# Mutating an antibody Fv against an Asp23/Gls24 family protein

The target was an Asp23/Gls24 family envelope stress response protein from Novibacillus thermophilus, or possibly one domain of it. Its site combined helices, loops and β-strands, with charged side chains among hydrophobic ones.

Target sequence: MKTMEHQDWTPFDQTALGTVEIAPEVIEFIAGTAALDVEGVHALSGGFVGDIQEKLGRKNVRKGIRVRIGDQEVEVALSVIMVYGSSIPRVANELQHKVKQSIETMTSLTVKRVNVYVTGVAWDK

Starting Fv: VH: EVQLVESGGGLVQPKGSLKLSCATSGFTFSNYEMHWVRQAPGKDLEWVARIGSKFDEGATYYAASVKDRITISRDDSQSMLYLEMNSLRSEDTAMYYCVRDPWSVGGGEFEFWGQGTTLTVSS VL: EIQMTQTTSSLSASLGDRVTISCRASQDISKYLNWYQQQPDGAVKLLIYYADDLQSGVPSRFSGSGSGTDYSLTITNLEQEDIATYFCQQYLSSSLTFGGGTKLEIK

Folding the sequences together gives this model.
Amino acid sequence: MKTMEHQDWTPFDQTALGTVEIAPEVIEFIAGTAALDVEGVHALSGGFVGDIQEKLGRKNVRKGIRVRIGDQEVEVALSVIMVYGSSIPRVANELQHKVKQSIETMTSLTVKRVNVYVTGVAWDK
Amino acid sequence: EVQLVESGGGLVQPKGSLKLSCATSGFTFSNYEMHWVRQAPGKDLEWVARIGSKFDEGATYYAASVKDRITISRDDSQSMLYLEMNSLRSEDTAMYYCVRDPWSVGGGEFEFWGQGTTLTVSS
Amino acid sequence: EIQMTQTTSSLSASLGDRVTISCRASQDISKYLNWYQQQPDGAVKLLIYYADDLQSGVPSRFSGSGSGTDYSLTITNLEQEDIATYFCQQYLSSSLTFGGGTKLEIK
Repeated sequence: MKTMEHQDWTPFDQTALGTVEIAPEVIEFIAGTAALDVEGVHALSGGFVGDIQEKLGRKNVRKGIRVRIGDQEVEVALSVIMVYGSSIPRVANELQHKVKQSIETMTSLTVKRVNVYVTGVAWDK
Repeated sequence: EVQLVESGGGLVQPKGSLKLSCATSGFTFSNYEMHWVRQAPGKDLEWVARIGSKFDEGATYYAASVKDRITISRDDSQSMLYLEMNSLRSEDTAMYYCVRDPWSVGGGEFEFWGQGTTLTVSS
Repeated sequence: EIQMTQTTSSLSASLGDRVTISCRASQDISKYLNWYQQQPDGAVKLLIYYADDLQSGVPSRFSGSGSGTDYSLTITNLEQEDIATYFCQQYLSSSLTFGGGTKLEIK
């Protein structure tokens, strides 16, 4: 038997020359870089609701980013600390748009959703 | 096409041991968190264990009901997931499913399921 | 741990009908809830994730709704292949738990 399965090599992202696959850590890096560039965001943090933080690895908890990879689309969850005195609704909205735009600009993926969890506030310095 | 194929099930004696395997293909296995989920005959689905992707350094977590008797492991070079079970009991009789999780960290979503392999612990 | 309750263990309906399957969590799970379809032969697939998002490849006649502790799966225009058992599952906590299932039969 010469072939195991004729569909084993279905590409996740198709181009004229073959396939392109994007690792979740690349999406995390793009999202994190975009998020920290938004005025009013102090830091990314590992705080998520419930005991979901127990399931996260130490490295990814400190990033405050989780990514869901779907069929040609991604979902991003961000845990953030905002600058004290910022308009949380405004900063969160700008954060969502910036992250979506950055990922979609650098990849062919569609960003379905950007969930923002505000876990605290901090003084800018 | 994503494929998950479980094997290694069968009939075992109480207090015996068994190692289940899941051969995967159609995706970059090391990028994905993986789970085992089981279902005893006529019972609810029960999550058994998970093992993180390379991004979570393969961190493992277990349901309380199986802790200390079960080991989940993976071989990213062979795209294989394993579940080693020791000190088997009659309540371990179930269909065991290999499951892929789409989240990079902190999942719990059972996106793709294998067909399952049956473990029967005789009395 | 978070208990998931599906009070209806079986439903009968006719082809073309609309059915709603309920699921209740023992605490607020903030939409961290999935729905699965288990065929009579044991095959399982994800239908809905995050309470109301449709998984790729699942027909649009499936939909999810709910928040807090109360969630629902709705199936419209029932078809023969919809004969299955439907499970909800929460993923808020690390102790992942399923509902008891609702078996759908077509008259």

All structures and outcomes were computed, and none was measured experimentally. Numbering runs sequentially along each chain, without an antibody numbering scheme.

## Trial 1: heavy-chain p.Thr28Ala + p.Trp103Ile + p.Glu109Leu and light-chain p.Asp53Ser

Heavy-chain Thr28 grazed target Glu21, Trp103 lay against target Arg66, Val67, Arg68 and Glu75, and Glu109 paired with target Arg68. Light-chain Asp53 formed salt bridges with target Lys112 and Arg113.

The modelled interface deteriorated sharply, leaving no reliable pose. Stripping an aromatic ring and acidic side chains from a basic surface probably cost too much.

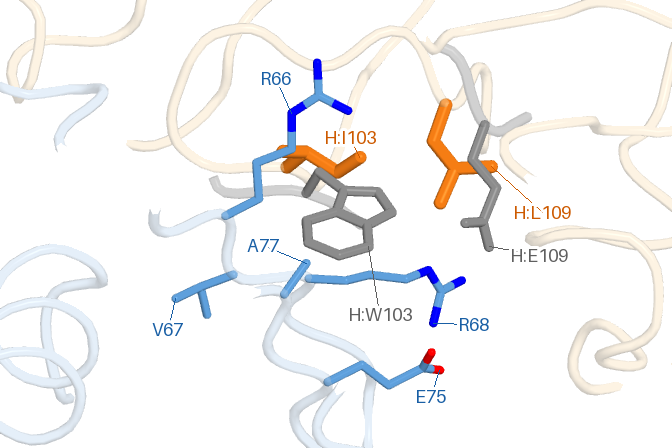
Heavy-chain p.Trp103Ile + p.Glu109Leu near target Arg66, Arg68 and Glu75, with old side chains gray, new ones orange and target residues blue. These views use one predicted model apiece and draw its polar contacts as dashes; the text follows the consensus of the predictions, so the two can differ.

## Trial 2: heavy-chain p.Ser104Thr

Ser104, in CDR-H3, hydrogen-bonded to target Glu28 and the backbone of target Val67.

The modelled interface improved, and this became the parent sequence. Thr104 kept the Val67 bonds and packed against target Val67 and Ile69, although this model lacked the Glu28 bond. Threonine's extra methyl probably added hydrophobic contact while preserving the backbone pairing.

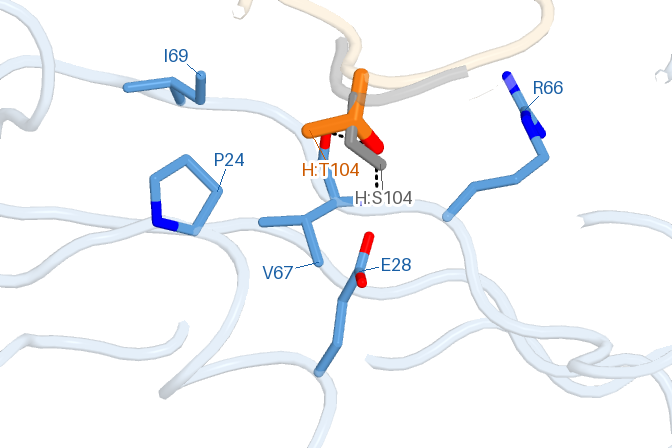
Heavy-chain p.Ser104Thr with target Glu28, Val67 and Ile69.

## Trial 3: heavy-chain p.Val105Gly and light-chain p.Ser30Met

Heavy-chain Val105 touched target Leu56 and Asn60, and its backbone bonded to target Arg66. Light-chain Ser30 had no stable contact.

A large improvement in the modelled interface followed, and both mutations were kept. The pose shifted, Gly105 made a backbone hydrogen bond to target Gln53, and Met30 reached target Phe48. Glycine may have let the loop settle while methionine covered an aromatic ring, but their contributions were not separated.

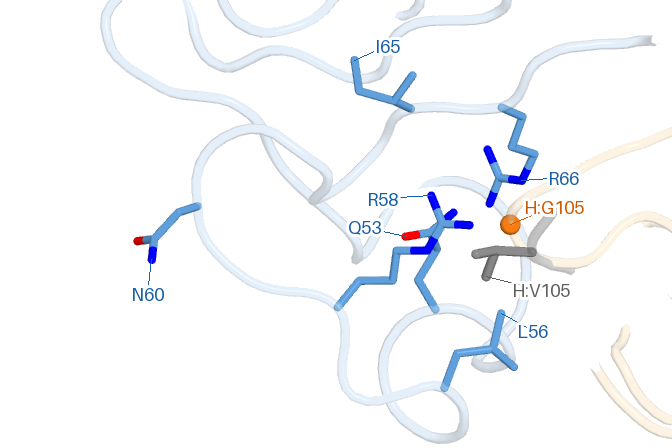
Heavy-chain p.Val105Gly with target Gln53, Leu56, Asn60 and Arg66.

## Trial 4: heavy-chain p.Arg50Leu + p.Asp56Tyr + p.Gly105Ile and light-chain p.Tyr32Phe

Heavy-chain Arg50 touched target Ile52, Asp56 paired with target Arg58 and Arg62, and Gly105 bonded to target Gln53. Light-chain Tyr32 packed against and hydrogen-bonded to target Tyr117.

The modelled interface deteriorated markedly, so the parent stayed. In a shifted pose, Leu50 and Phe32 had no lasting contacts, Tyr56 bonded to target Glu28, and Ile105 touched target Gln53 and Leu56. These gains apparently could not replace the lost salt bridges and hydrogen bonds.

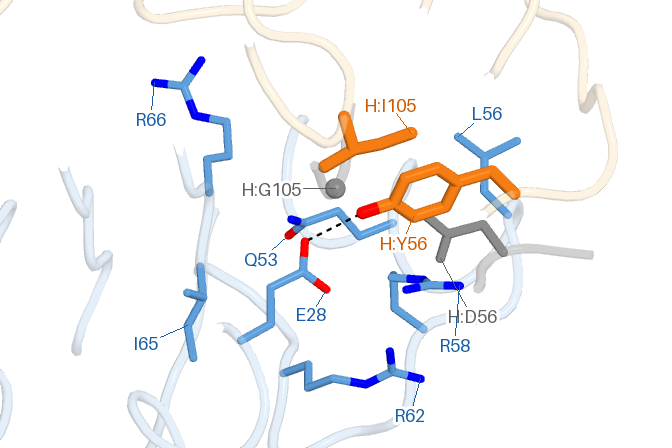
Heavy-chain p.Asp56Tyr + p.Gly105Ile with target Glu28, Gln53, Leu56, Arg58 and Arg62.

## Trial 5: heavy-chain p.Pro102Trp

Pro102 rested on target Arg68 and paired backbone to backbone with target Ile69.

This mutation alone made the modelled interface deteriorate severely, with no dependable pose, and it was dropped. Proline's compact, rigid ring probably held CDR-H3 in shape against the target strand.

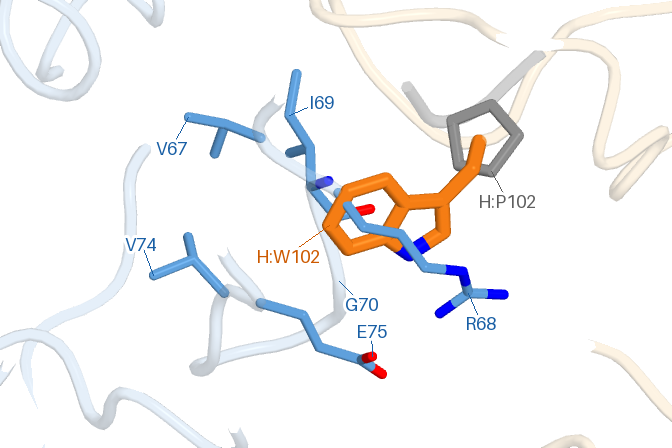
Heavy-chain p.Pro102Trp, laid onto the parent's pose, beside target Arg68 and Ile69.

## Trial 6: heavy-chain p.Asn31Thr + p.Gly105Ala + p.Glu109Tyr and light-chain p.Leu92Ala

Heavy-chain Asn31 touched target Pro24, Gly105 bonded to target Gln53, and Glu109 paired with target Arg68. Light-chain Leu92 only brushed target Val49.

Again the modelled interface deteriorated greatly, and the Fv could not be placed with confidence. Losing the Arg68 salt bridge was one plausible cause among several.

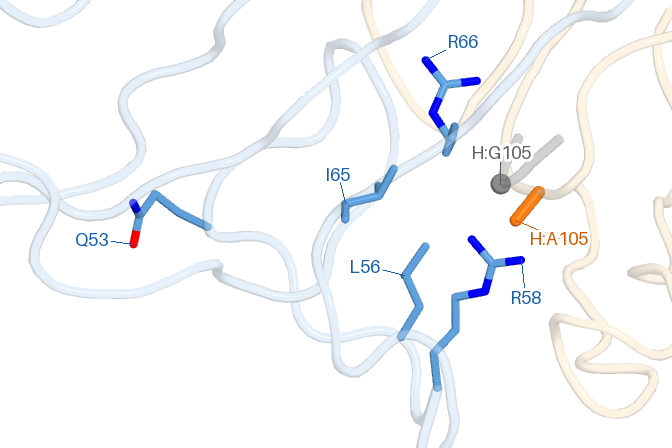
Heavy-chain p.Gly105Ala near target Gln53, Leu56 and Arg66.

## Trial 7: heavy-chain p.Thr28Asn + p.Phe55Tyr + p.Gly105Pro and light-chain p.Tyr32Lys

Heavy-chain Thr28 hydrogen-bonded to target Glu21, Phe55 covered target Ala23, Pro24 and Glu25, and Gly105 bonded to target Gln53. Light-chain Tyr32 met target Tyr117.

The deterioration of the modelled interface was large, and no credible pose emerged. Proline may have strained the loop, and lysine put a positive charge near an already basic surface.

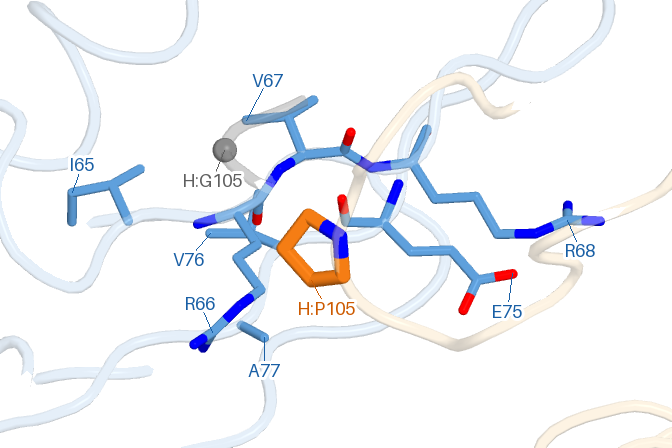
Heavy-chain p.Gly105Pro, laid onto the parent's pose, near target Arg66, Val67 and Arg68.

## Trial 8: heavy-chain p.Pro102Leu + p.Gly106Tyr

Pro102 engaged target Arg68 and Ile69, while Gly106 lightly touched target Ile52, Leu56 and Arg66.

The modelled interface deteriorated steeply, without a trustworthy pose. Removing proline's constraint, crowding the glycine position, or both could have disturbed CDR-H3.

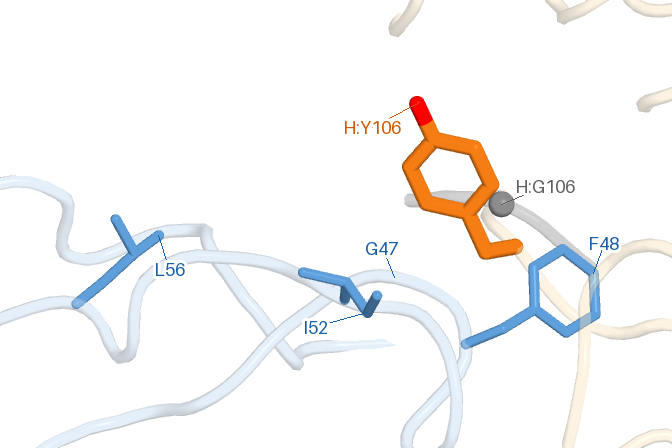
Heavy-chain p.Gly106Tyr near target Phe48, Ile52 and Leu56.

## Trial 9: heavy-chain p.Thr104Gly + p.Gly105Val

In the current parent, Thr104 bonded to target Glu28 and Val67 and touched target Ile69. Gly105 bonded to target Gln53.

Together these mutations made the modelled interface deteriorate badly, leaving the pose uncertain. Earlier designs had accommodated Val105, so suspicion fell on losing the hydroxyl and methyl of Thr104, though this was not tested alone.

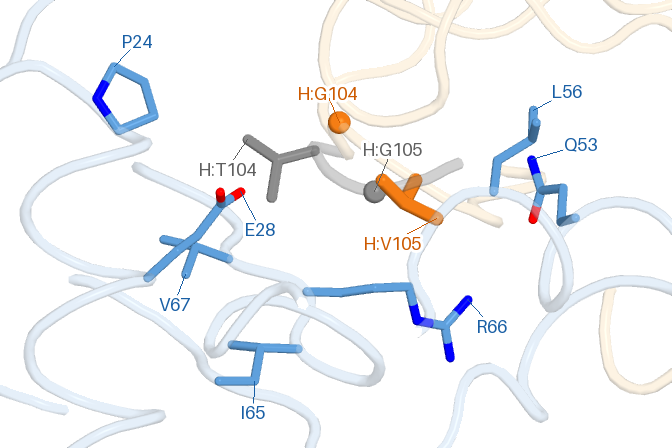
Heavy-chain p.Thr104Gly + p.Gly105Val with target Glu28, Gln53 and Val67.

## Trial 10: heavy-chain p.Thr28Phe + p.Asn31Leu + p.Gly105Ala and light-chain p.Leu92Gln

Heavy-chain Thr28, Asn31 and Gly105 contacted target Glu21, Pro24 and Gln53, respectively. Light-chain Leu92 grazed target Val49.

The modelled interface deteriorated substantially. In a shifted pose, Phe28 reached target Met4, Gln7 and Trp9, Leu31 stayed on target Pro24, and Ala105 and Gln92 made only glancing contacts. Peripheral packing apparently did not compensate for the lost Glu21 and Gln53 bonds and reduced CDR-H2 contact.

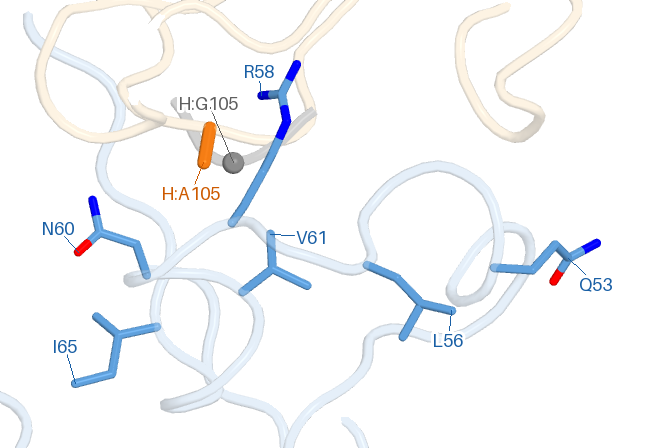
Heavy-chain p.Gly105Ala with target Gln53, Leu56 and Ile65.

## Trial 11: heavy-chain p.Asp56Val + p.Pro102Asn and light-chain p.Tyr49Gly + p.Ser94Met

Heavy-chain Asp56 paired with target Arg58 and Arg62, and Pro102 engaged target Arg68 and Ile69. Light-chain Tyr49 contacted target Arg68, Glu75 and Lys112, and Ser94 met target Asp51 and Ile52.

The modelled interface deteriorated, and the parent was retained. The Fv docked differently: Met94 took over the backbone pairing with target Ile69, Val56 touched target Arg113, and Asn102 and Gly49 contributed little. Removing several anchors probably undermined the original arrangement.

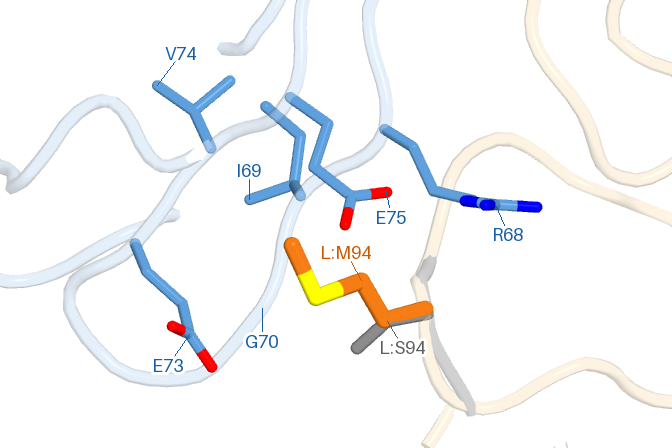
Light-chain p.Ser94Met, with the parent laid onto the new pose, beside target Arg68, Ile69 and Glu75.

## Trial 12: heavy-chain p.Pro102Leu + p.Trp103Tyr and light-chain p.Met30Lys + p.Leu92His

Heavy-chain Pro102 and Trp103 lay along target Arg66 to Ile69. Light-chain Met30 touched target Phe48, and Leu92 brushed target Val49.

There was a major deterioration in the modelled interface, with no convincing pose. This fitted the other Pro102 replacements, although a smaller ring at 103 and a charge beside target Phe48 may also have mattered.

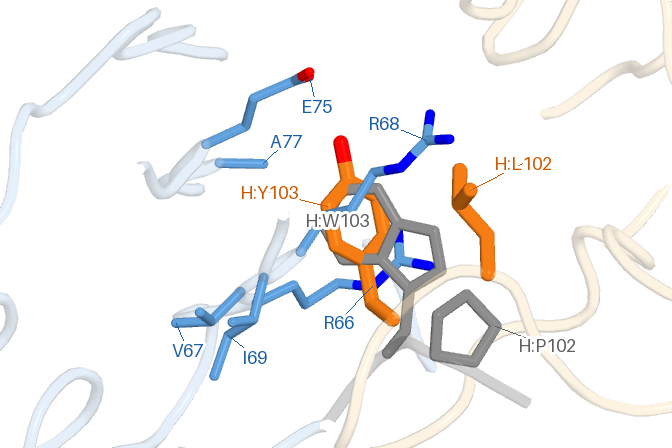
Heavy-chain p.Pro102Leu + p.Trp103Tyr along target Arg66, Val67, Arg68 and Ile69.

## Trial 13: heavy-chain p.Ser30Asn + p.Phe55Glu + p.Asp56Glu and light-chain p.Tyr32Trp

Heavy-chain Ser30 had no stable contact, Phe55 covered target Ala23 to Glu25, and Asp56 paired with target Arg58 and Arg62. Light-chain Tyr32 met target Tyr117.

The modelled interface improved, making this the parent sequence. Glu55 formed salt bridges with both arginines, Glu56 retained target Arg58, and Asn30 remained unengaged. Trp32 kept the Tyr117 hydrogen bond and spread onto target Arg66 and Ala77. Charge pairing and the broader ring plausibly outweighed repulsion from nearby target Glu25 and Glu28, but no mutation was isolated.

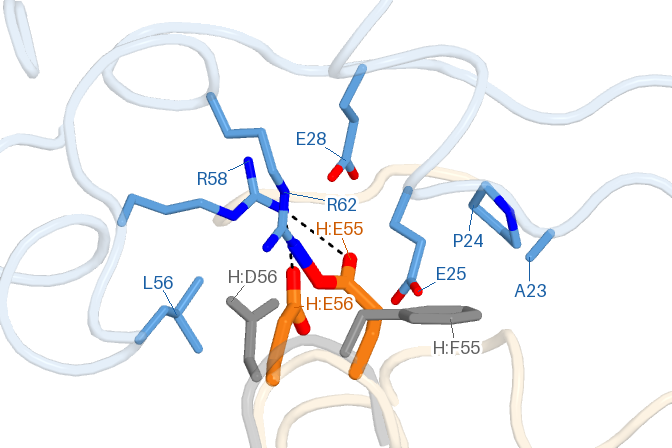
Heavy-chain p.Phe55Glu + p.Asp56Glu with target Glu25, Glu28, Arg58 and Arg62.

## Trial 14: heavy-chain p.Glu111Trp

Glu111 made only marginal contact with target Arg68.

The modelled interface deteriorated strongly, and the mutation was discarded. Trp111 touched target Gly70 and the pose shifted. Heavy-chain Tyr32 lost target Ile69, and heavy-chain Glu55 lost its salt bridge with target Arg58. Added bulk, or lost negative charge near Arg68, probably displaced the Fv.

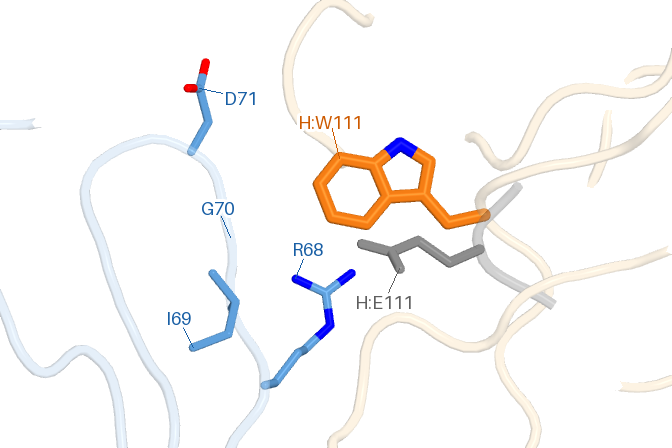
Heavy-chain p.Glu111Trp, with the parent laid onto the new pose, near target Arg68 and Gly70.

## The resulting design

The best design came from trial 13, and its confidently modelled interface was greatly improved over the start. It carried heavy-chain p.Ser30Asn + p.Phe55Glu + p.Asp56Glu + p.Ser104Thr + p.Val105Gly and light-chain p.Ser30Met + p.Tyr32Trp.

Final Fv: VH: EVQLVESGGGLVQPKGSLKLSCATSGFTFNNYEMHWVRQAPGKDLEWVARIGSKEEEGATYYAASVKDRITISRDDSQSMLYLEMNSLRSEDTAMYYCVRDPWTGGGGEFEFWGQGTTLTVSS VL: EIQMTQTTSSLSASLGDRVTISCRASQDIMKWLNWYQQQPDGAVKLLIYYADDLQSGVPSRFSGSGSGTDYSLTITNLEQEDIATYFCQQYLSSSLTFGGGTKLEIK

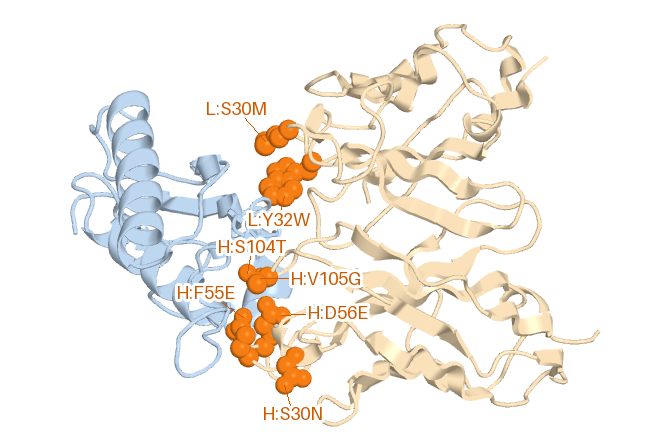
The final complex, with the target pale blue, the binder pale orange and side chains that differ from the start as orange spheres.

## What this target wants

The predictions favored a CDR-H3 paired with the target strand from Arg66 to Ile69: rigid heavy-chain Pro102, broad aromatic Trp103, hydroxyl- and methyl-bearing Thr104, and small, flexible Gly105. Only positions 102 and 104 among these were tested alone.

Around that core, they favored acids facing basic patches: heavy-chain Glu55 and Glu56 at target Arg58 and Arg62, heavy-chain Glu109 at target Arg68, and light-chain Asp53 at target Lys112 and Arg113. On the light chain, hydrophobic Met30 suited target Phe48, and an aromatic residue able to hydrogen-bond, Trp32, suited target Tyr117.

They disfavored replacing heavy-chain Pro102 or placing tryptophan at heavy-chain 111. On weaker evidence from combined mutations, they also disfavored enlarging the CDR-H3 glycines or trading the interface acids for uncharged residues.